A binder for this glutaredoxin-like protein from Actinomycetota faces a mixed chemical problem. It must cover exposed hydrophobic side chains on a helix while accommodating the polar groups of the loops around them, which give up their hydrogen bonds to water when buried.

The target sequence: MAANEIEFYWRPGCPFCAMLRDDVERSGLPFTDVNIWEEPEAAARVRSVADGNETVPTVFVGEHALVNPSIGELTALVRAEAPELLPGN

The starting design, a 90-residue minibinder: SKSKEEIKKEARDEIMEEFEERLEAMEEPEEEDAQELMIEIVMAKVKKIKDENPGVTQADLQKNFEENGLDERWRKVAKEIIERKRKKRQ

In silico complex, binder last:
Amino acid sequence: MAANEIEFYWRPGCPFCAMLRDDVERSGLPFTDVNIWEEPEAAARVRSVADGNETVPTVFVGEHALVNPSIGELTALVRAEAPELLPGN
Amino acid sequence: SKSKEEIKKEARDEIMEEFEERLEAMEEPEEEDAQELMIEIVMAKVKKIKDENPGVTQADLQKNFEENGLDERWRKVAKEIIERKRKKRQ
């Protein structure tokens, strides 16, 4: 179970992506960006967890997926599955 | 009485009304200007709704907006406005 990383799946022109990104940046959680319009495999991965849709933002903590989570939901998942990623651990 | 579904529908209509008004006011808008404007408007509206209605989540709003074609709607309107303004400059 390699839950060492937060992956932020997004697309250009996505307001909810911009909103969650702002929250994640303010929280201090580390993350990498994945633009689903540039990476076809990334779009497919989102479809696999979003009922066949390319719904973004979708956040992966290791293999755990959250579709359009609040920062609170994301932080709770990180605390449960990858607490080493929390600021000040 | 104003249900959660009515709140979300009003949000979509208000977003589009503000978007159309503000995009029309731009002298030479391009697709990127429309995208940035929509992001700004949606972010402000979602924040206001969440502040006023604690039971309405960001996920609820996104699902509602997606199911009711908000993205398709604003992109179509933006294209029409931008093209019309380009023709006026000729």

At the outset, the binder's second helix lies across target Gly13, Pro15, Phe16 and Met19. Its third helix also meets target Phe16 and hydrogen-bonds to target Thr55, Val56 and Asn68. Its fourth brings Asp71 and Arg75 near target Arg11.

Nothing here is measured: all structures and effects on binding are computed. Each mutant is built on, and compared with, the best design so far, called the baseline.

## Mutant 1

Problem: What consequence does Q58W/L61F/W74F, in helices 3 and 4, have for binding?

Solution: Predicted binding becomes weaker. Originally, binder Gln58 rests on target Phe16, while binder Leu61 and Trp74 graze target Phe16 and Gly13, respectively. The mutant has no reliable bound structure. Larger rings at 58 and 61 may crowd the interface, but no single edit can be blamed.

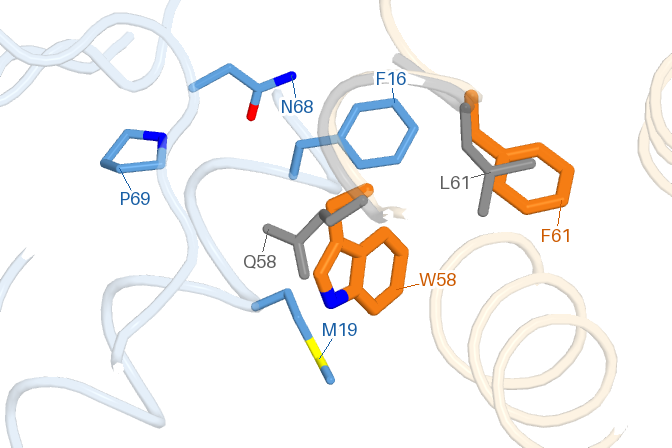
Q58W/L61F near target Phe16, Met19 and Asn68, with old side chains gray, new ones orange and target residues blue. Each close-up shows one of several predicted models, with close polar atoms joined by dashes; only those that persist from model to model count as bonds in the text.

## Mutant 2

Problem: How is the thermodynamic favourability of binding affected by Q62F, in helix 3?

Solution: It is predicted to go down. Binder Gln62 touches target Phe16 and hydrogen-bonds to target Asn68 and the Val56 backbone. Phenylalanine's side chain can make neither bond, which may be why no convincing complex emerges.

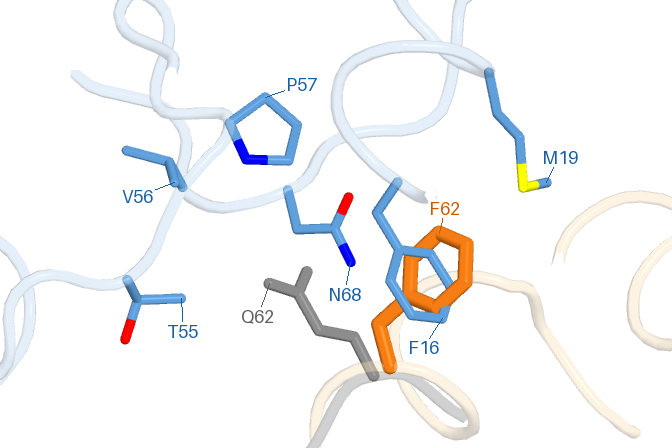
Q62F laid onto the earlier design's pose, near target Phe16, Val56 and Asn68.

## Mutant 3

Problem: How would binding shift if the binder took on Q62H at that same position?

Solution: It is predicted to strengthen. Binder His62 keeps glutamine's packing and both hydrogen bonds, and binder Trp74 now settles against target Gly13. A compact, polar ring plausibly suits a spot between an aromatic side chain and a backbone group. This becomes the baseline.

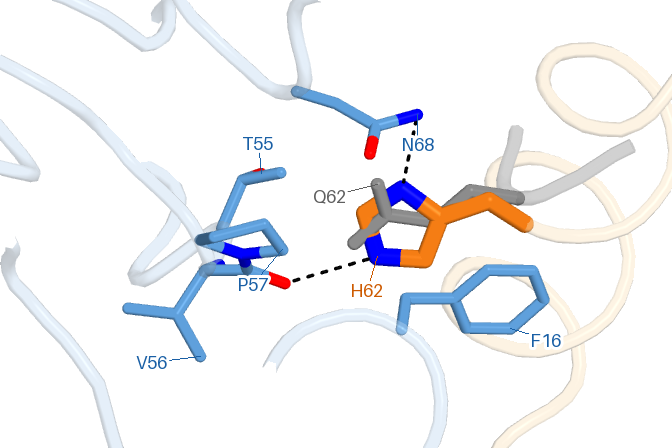
Q62H beside target Phe16, Val56 and Asn68.

## Mutant 4

Problem: After E5K, in helix 1, how well does this binder bind?

Solution: Less well than before, by prediction. Neither glutamate nor lysine at binder position 5 holds a lasting contact with the target, so the contacts do not explain the cost of this charge reversal.

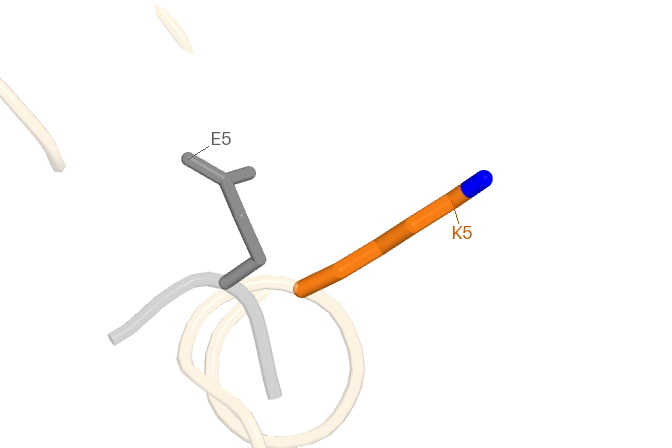
E5K, with no target residue close enough to draw.

## Mutant 5

Problem: If we make V77I, in helix 4, do we lose affinity?

Solution: No, predicted affinity stays about the same. Binder Val77 makes no stable contact with the target, nor does the slightly larger isoleucine. The baseline keeps valine.

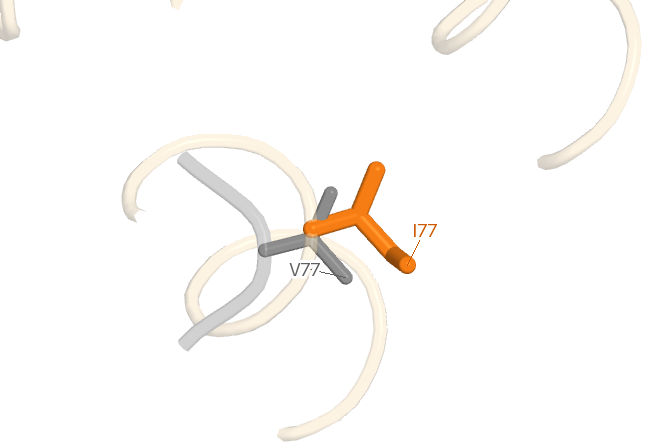
V77I, with no target residue within drawing range.

## Mutant 6

Problem: Does M38F/I39S/L61I, in helices 2 and 3, reduce the binder's affinity?

Solution: Yes, predicted affinity drops. In the baseline, binder Ile39 covers target Gly13 and Pro15, while binder Met38 and Leu61 only brush target Pro15 and Phe16, respectively. The mutant cannot be placed reliably. Small, polar serine may be a poor cover for proline, though the edits are not separated.

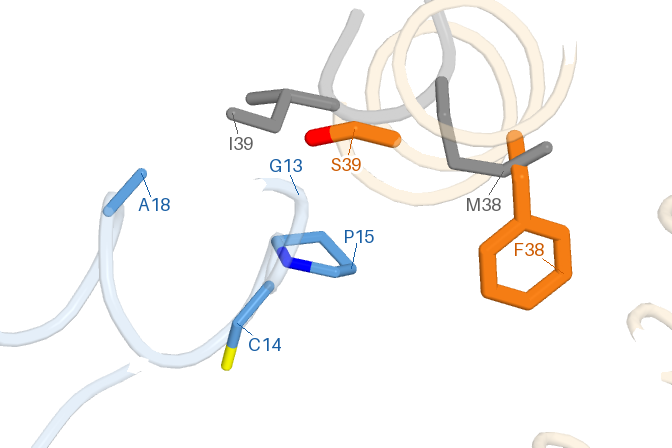
M38F/I39S near target Gly13, Cys14, Pro15 and Ala18.

## Mutant 7

Problem: What consequence does H62N, in helix 3, have for binding?

Solution: Essentially none is predicted. Binder Asn62 reproduces histidine's packing and its hydrogen bonds to target Val56 and Asn68, while binder Leu61 closes on target Phe16. Asparagine can place a nitrogen at a similar reach to histidine, which may explain the tie. His62 stays.

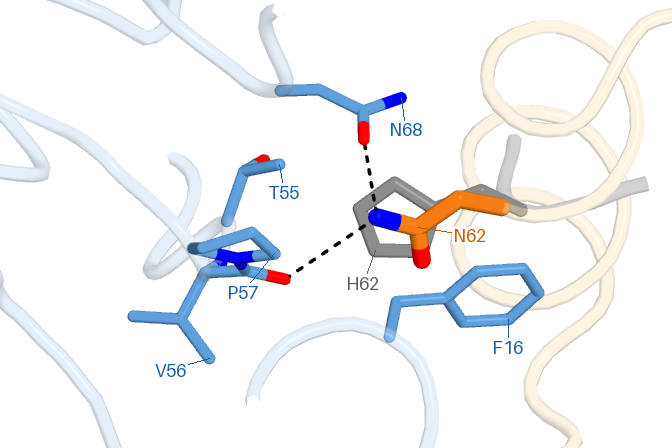
H62N beside target Phe16, Val56 and Asn68.

## Mutant 8

Problem: How is the favourability of binding affected by Q58K/A59S/W74Y, in helices 3 and 4?

Solution: It is predicted to go up. Binder Lys58 lies on target Phe16 as glutamine did, and binder Ser59, like alanine, just skims target Asn68. Binder Tyr74 trades tryptophan's packing on target Gly13 for a hydrogen bond to that residue's backbone. The bond may help, but credit belongs to the set, and all three edits enter the baseline.

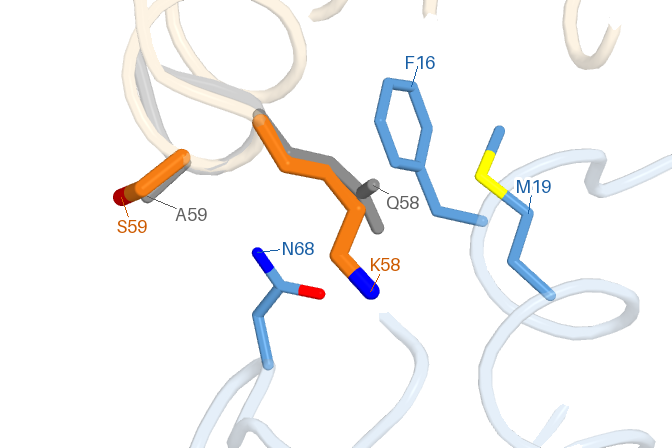
Q58K/A59S near target Phe16, Met19 and Asn68.

## Mutant 9

Problem: How would binding shift if the binder took on M38W, in helix 2?

Solution: It is predicted to strengthen greatly. Binder Met38 hardly reaches target Pro15, whereas Trp38 packs against it. Proline's ring sits well on an aromatic face, a likely source of the gain. Binder Lys58 also reaches target Met19. The improvement comes despite two lost hydrogen bonds, from binder His62 to target Asn68 and from binder Tyr74 to target Gly13. This is the new baseline.

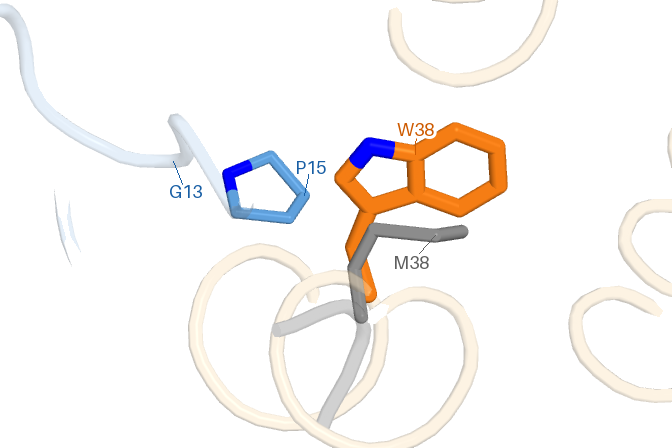
M38W beside target Gly13 and Pro15.

## Mutant 10

Problem: After R75V, in helix 4, how well does this binder bind?

Solution: Far less well, according to the prediction. In this baseline, binder Arg75 lies against target Trp37, and arginine's flat, charged end is well suited to an aromatic ring. Valine makes no lasting contact, presumably being too short. Binder His62 regains its bond to target Asn68, without making up the loss.

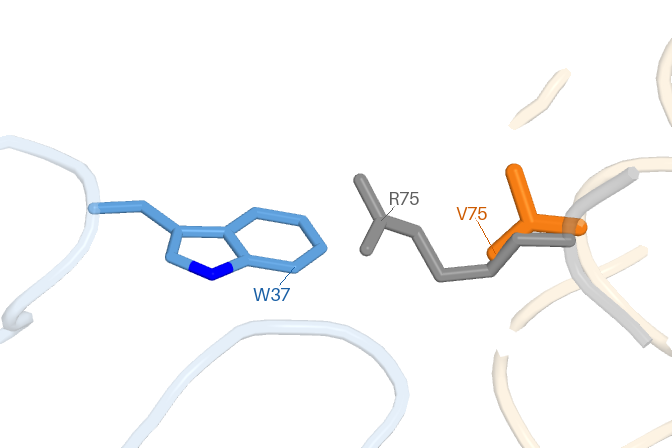
R75V near target Trp37.

## Mutant 11

Problem: If we make S59E, in helix 3, do we lose affinity?

Solution: Yes, predicted affinity falls. Binder Ser59 only grazes target Asn68, while Glu59 reaches target Ser70, and binder His62 again bonds to target Asn68. These added contacts do not explain the decline. Partly shielding a carboxylate from water without a charged partner is one possible cost.

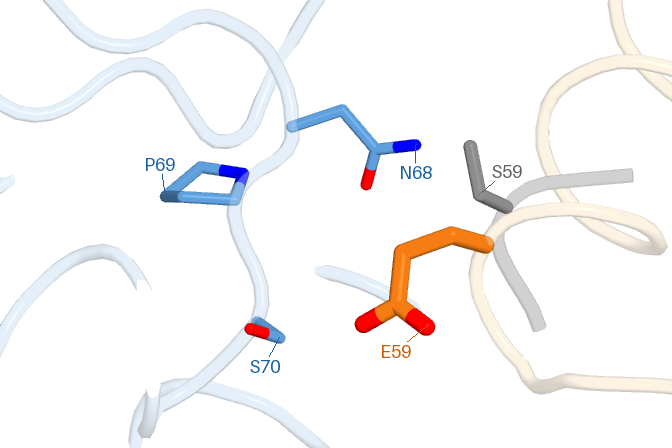
S59E near target Asn68, Pro69 and Ser70.

## Mutant 12

Problem: Does E66D, in helix 3, reduce the binder's affinity?

Solution: Yes, it is predicted to. Binder Glu66 both touches and hydrogen-bonds to target Thr55. Aspartate carries the same charge but is one carbon shorter and loses both contacts, so reach seems to matter. The bond from binder His62 to target Asn68 returns but does not compensate.

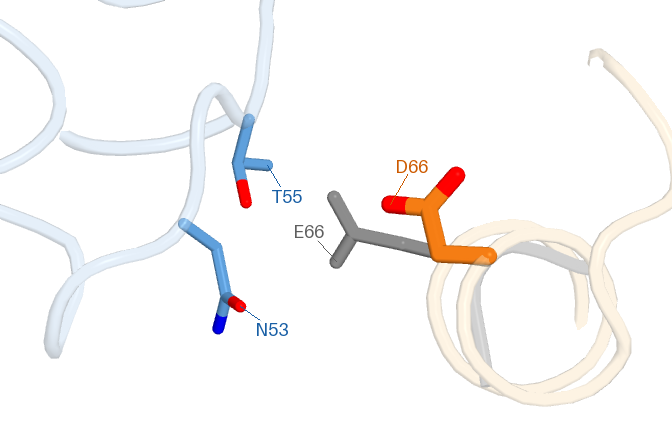
E66D near target Asn53 and Thr55.

## Mutant 13

Problem: What consequence does D71Y, in helix 4, have for binding?

Solution: Predicted binding becomes much weaker. Binder Asp71 forms a salt bridge with target Arg11. Tyrosine replaces that negative charge with a bulky, neutral ring, and no dependable complex is found. Lost charge, added bulk or both could be responsible.

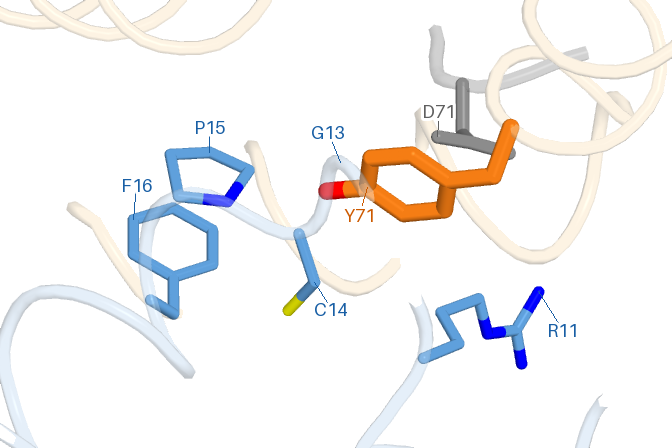
D71Y with target Arg11 and Gly13 through Phe16.

## Mutant 14

Problem: How is the favourability of binding affected by H62K, in helix 3?

Solution: It is predicted to go down. Binder Lys62 still touches target Phe16 and Asn68 but lacks histidine's hydrogen bond to the target Val56 backbone. Binder Glu66 also lets go of target Thr55. A long, charged side chain seems to fit this spot poorly.

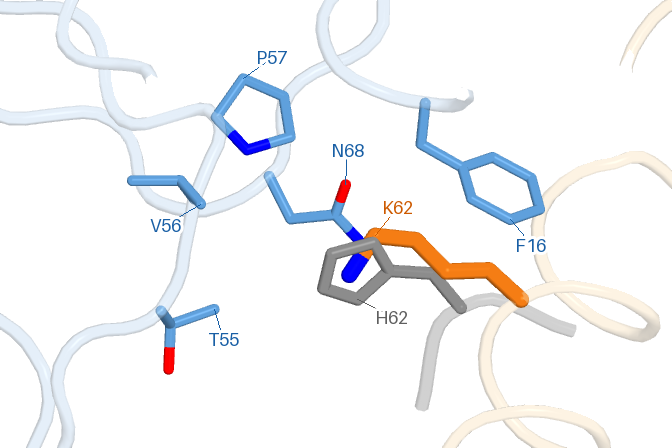
H62K near target Phe16, Thr55, Val56 and Asn68.

## Mutant 15

Problem: How would binding shift if the binder took on V42L, in helix 2?

Solution: It is predicted to weaken sharply. Binder Val42 and Leu42 both sit against target Pro15, so the contacts alone give no explanation. Perhaps the space is snug, and leucine's extra length disturbs the fit.

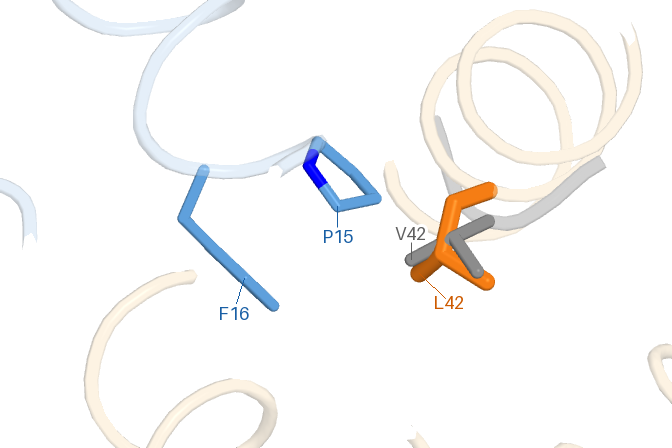
V42L beside target Pro15 and Phe16.

## Mutant 16

Problem: After H62Q, which restores the starting residue in helix 3, how well does this binder bind?

Solution: Less well than before, by prediction. Binder Gln62 keeps histidine's contacts and adds a hydrogen bond to target Asn68, but binder Glu66 no longer packs against target Thr55. Glutamine has now trailed histidine in two backgrounds, which suggests that shape matters here as well as hydrogen bonding.

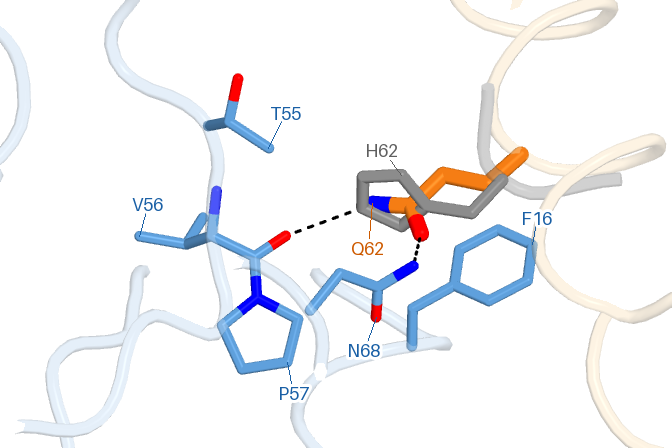
H62Q near target Phe16, Thr55, Val56 and Asn68.

## Mutant 17

Problem: If we make R75Y, in helix 4, do we lose affinity?

Solution: Yes, predicted affinity falls steeply. Binder Arg75 rests on target Trp37, but with tyrosine there is no trustworthy bound structure. Since valine also fares badly, the position probably depends on arginine's flexible reach, its charge or both.

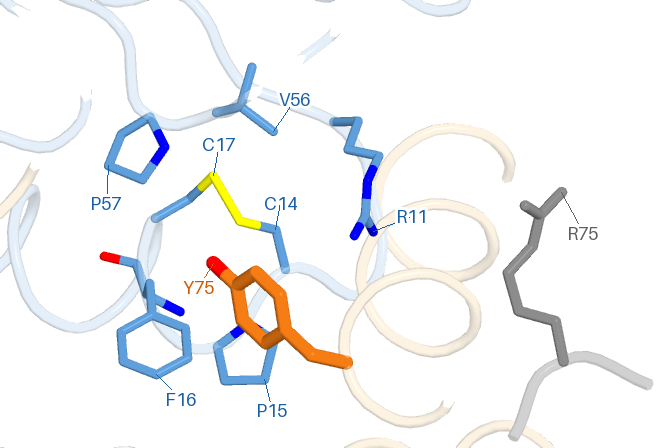
R75Y laid onto the earlier design's pose, with target Arg11, Pro15, Phe16 and Val56.

## Mutant 18

Problem: Does W38A, in helix 2, reduce the binder's affinity?

Solution: Yes, a large reduction is predicted. Binder Trp38 covers target Pro15, which alanine scarcely reaches, and the restored bond from binder His62 to target Asn68 cannot offset this. Alanine and methionine both fall far behind tryptophan, supporting the value of a broad ring over the proline.

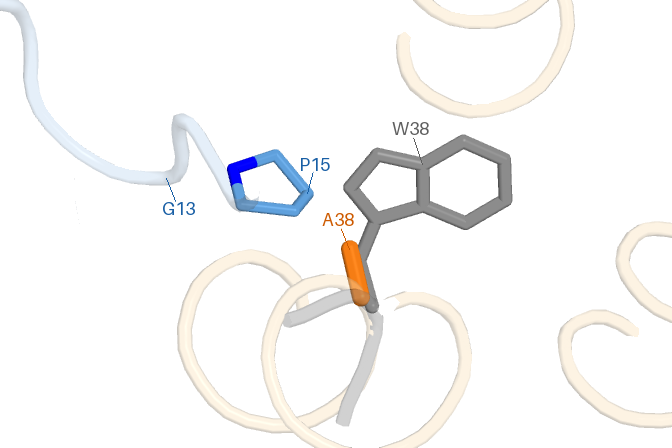
W38A beside target Gly13 and Pro15.

## Mutant 19

Problem: What consequence does I39V/D71Q/Y74A, in helices 2 and 4, have for binding?

Solution: Predicted binding becomes much weaker. Binder Val39 keeps target Gly13 and Pro15 but loses isoleucine's contact with target Cys14. Binder Gln71 touches target Arg11 without a salt bridge, and binder Ala74 loses tyrosine's light contact with target Gly13.

Elsewhere, binder His62 swaps its bond to the target Val56 backbone for one to target Asn68, binder Glu66 leaves target Thr55, and binder Met43 gains target Ala18. The missing salt bridge fits the result for D71Y, but the blame cannot be assigned to one edit.

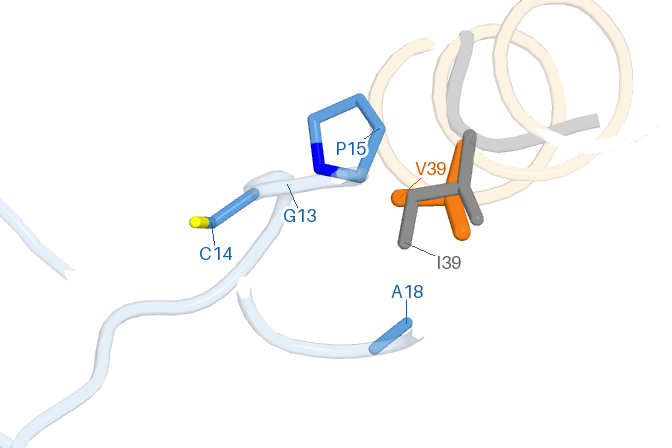
I39V near target Gly13, Cys14, Pro15 and Ala18.

## What this target asks of a binder

The best design overall is mutant 9, which carries M38W/Q58K/A59S/Q62H/W74Y. It is predicted to bind far better than the starting design, with a confidently modelled interface.

Its sequence: SKSKEEIKKEARDEIMEEFEERLEAMEEPEEEDAQELWIEIVMAKVKKIKDENPGVTKSDLHKNFEENGLDERYRKVAKEIIERKRKKRQ

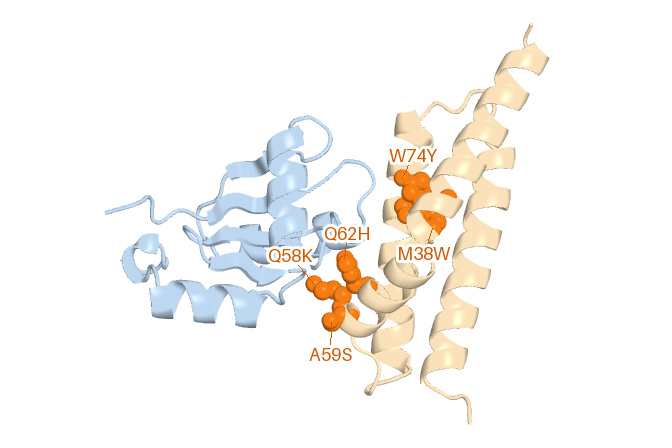
The final complex, with the target pale blue, the binder pale orange and side chains that differ from the start as orange spheres.

The predictions favor a closely fitted hydrophobic cover for target Pro15: a broad tryptophan ring at binder position 38, with Ile39 and a compact Val42 alongside. Binder Met43, Val46, Phe65 and the long chain of Lys58 extend this cover over target Phe16 and Met19, although none is tested alone.

Toward the loops, they favor a compact polar residue at binder position 62, histidine or, in the one background tried, asparagine, bonding to the target Val56 backbone. They also favor binder Glu66 for its reach to target Thr55, a negative Asp71 opposite target Arg11, and Arg75 against target Trp37.

The edits to avoid, on these predictions, are those that shrink binder positions 38 or 66, enlarge 42, put phenylalanine, lysine or glutamine at 62, put glutamate at 59 or lysine at 5, or give up Asp71 or Arg75. An extra hydrogen bond is no guarantee of progress: the one from binder position 62 to target Asn68 appears in several mutants predicted to bind more weakly and is absent from the best design.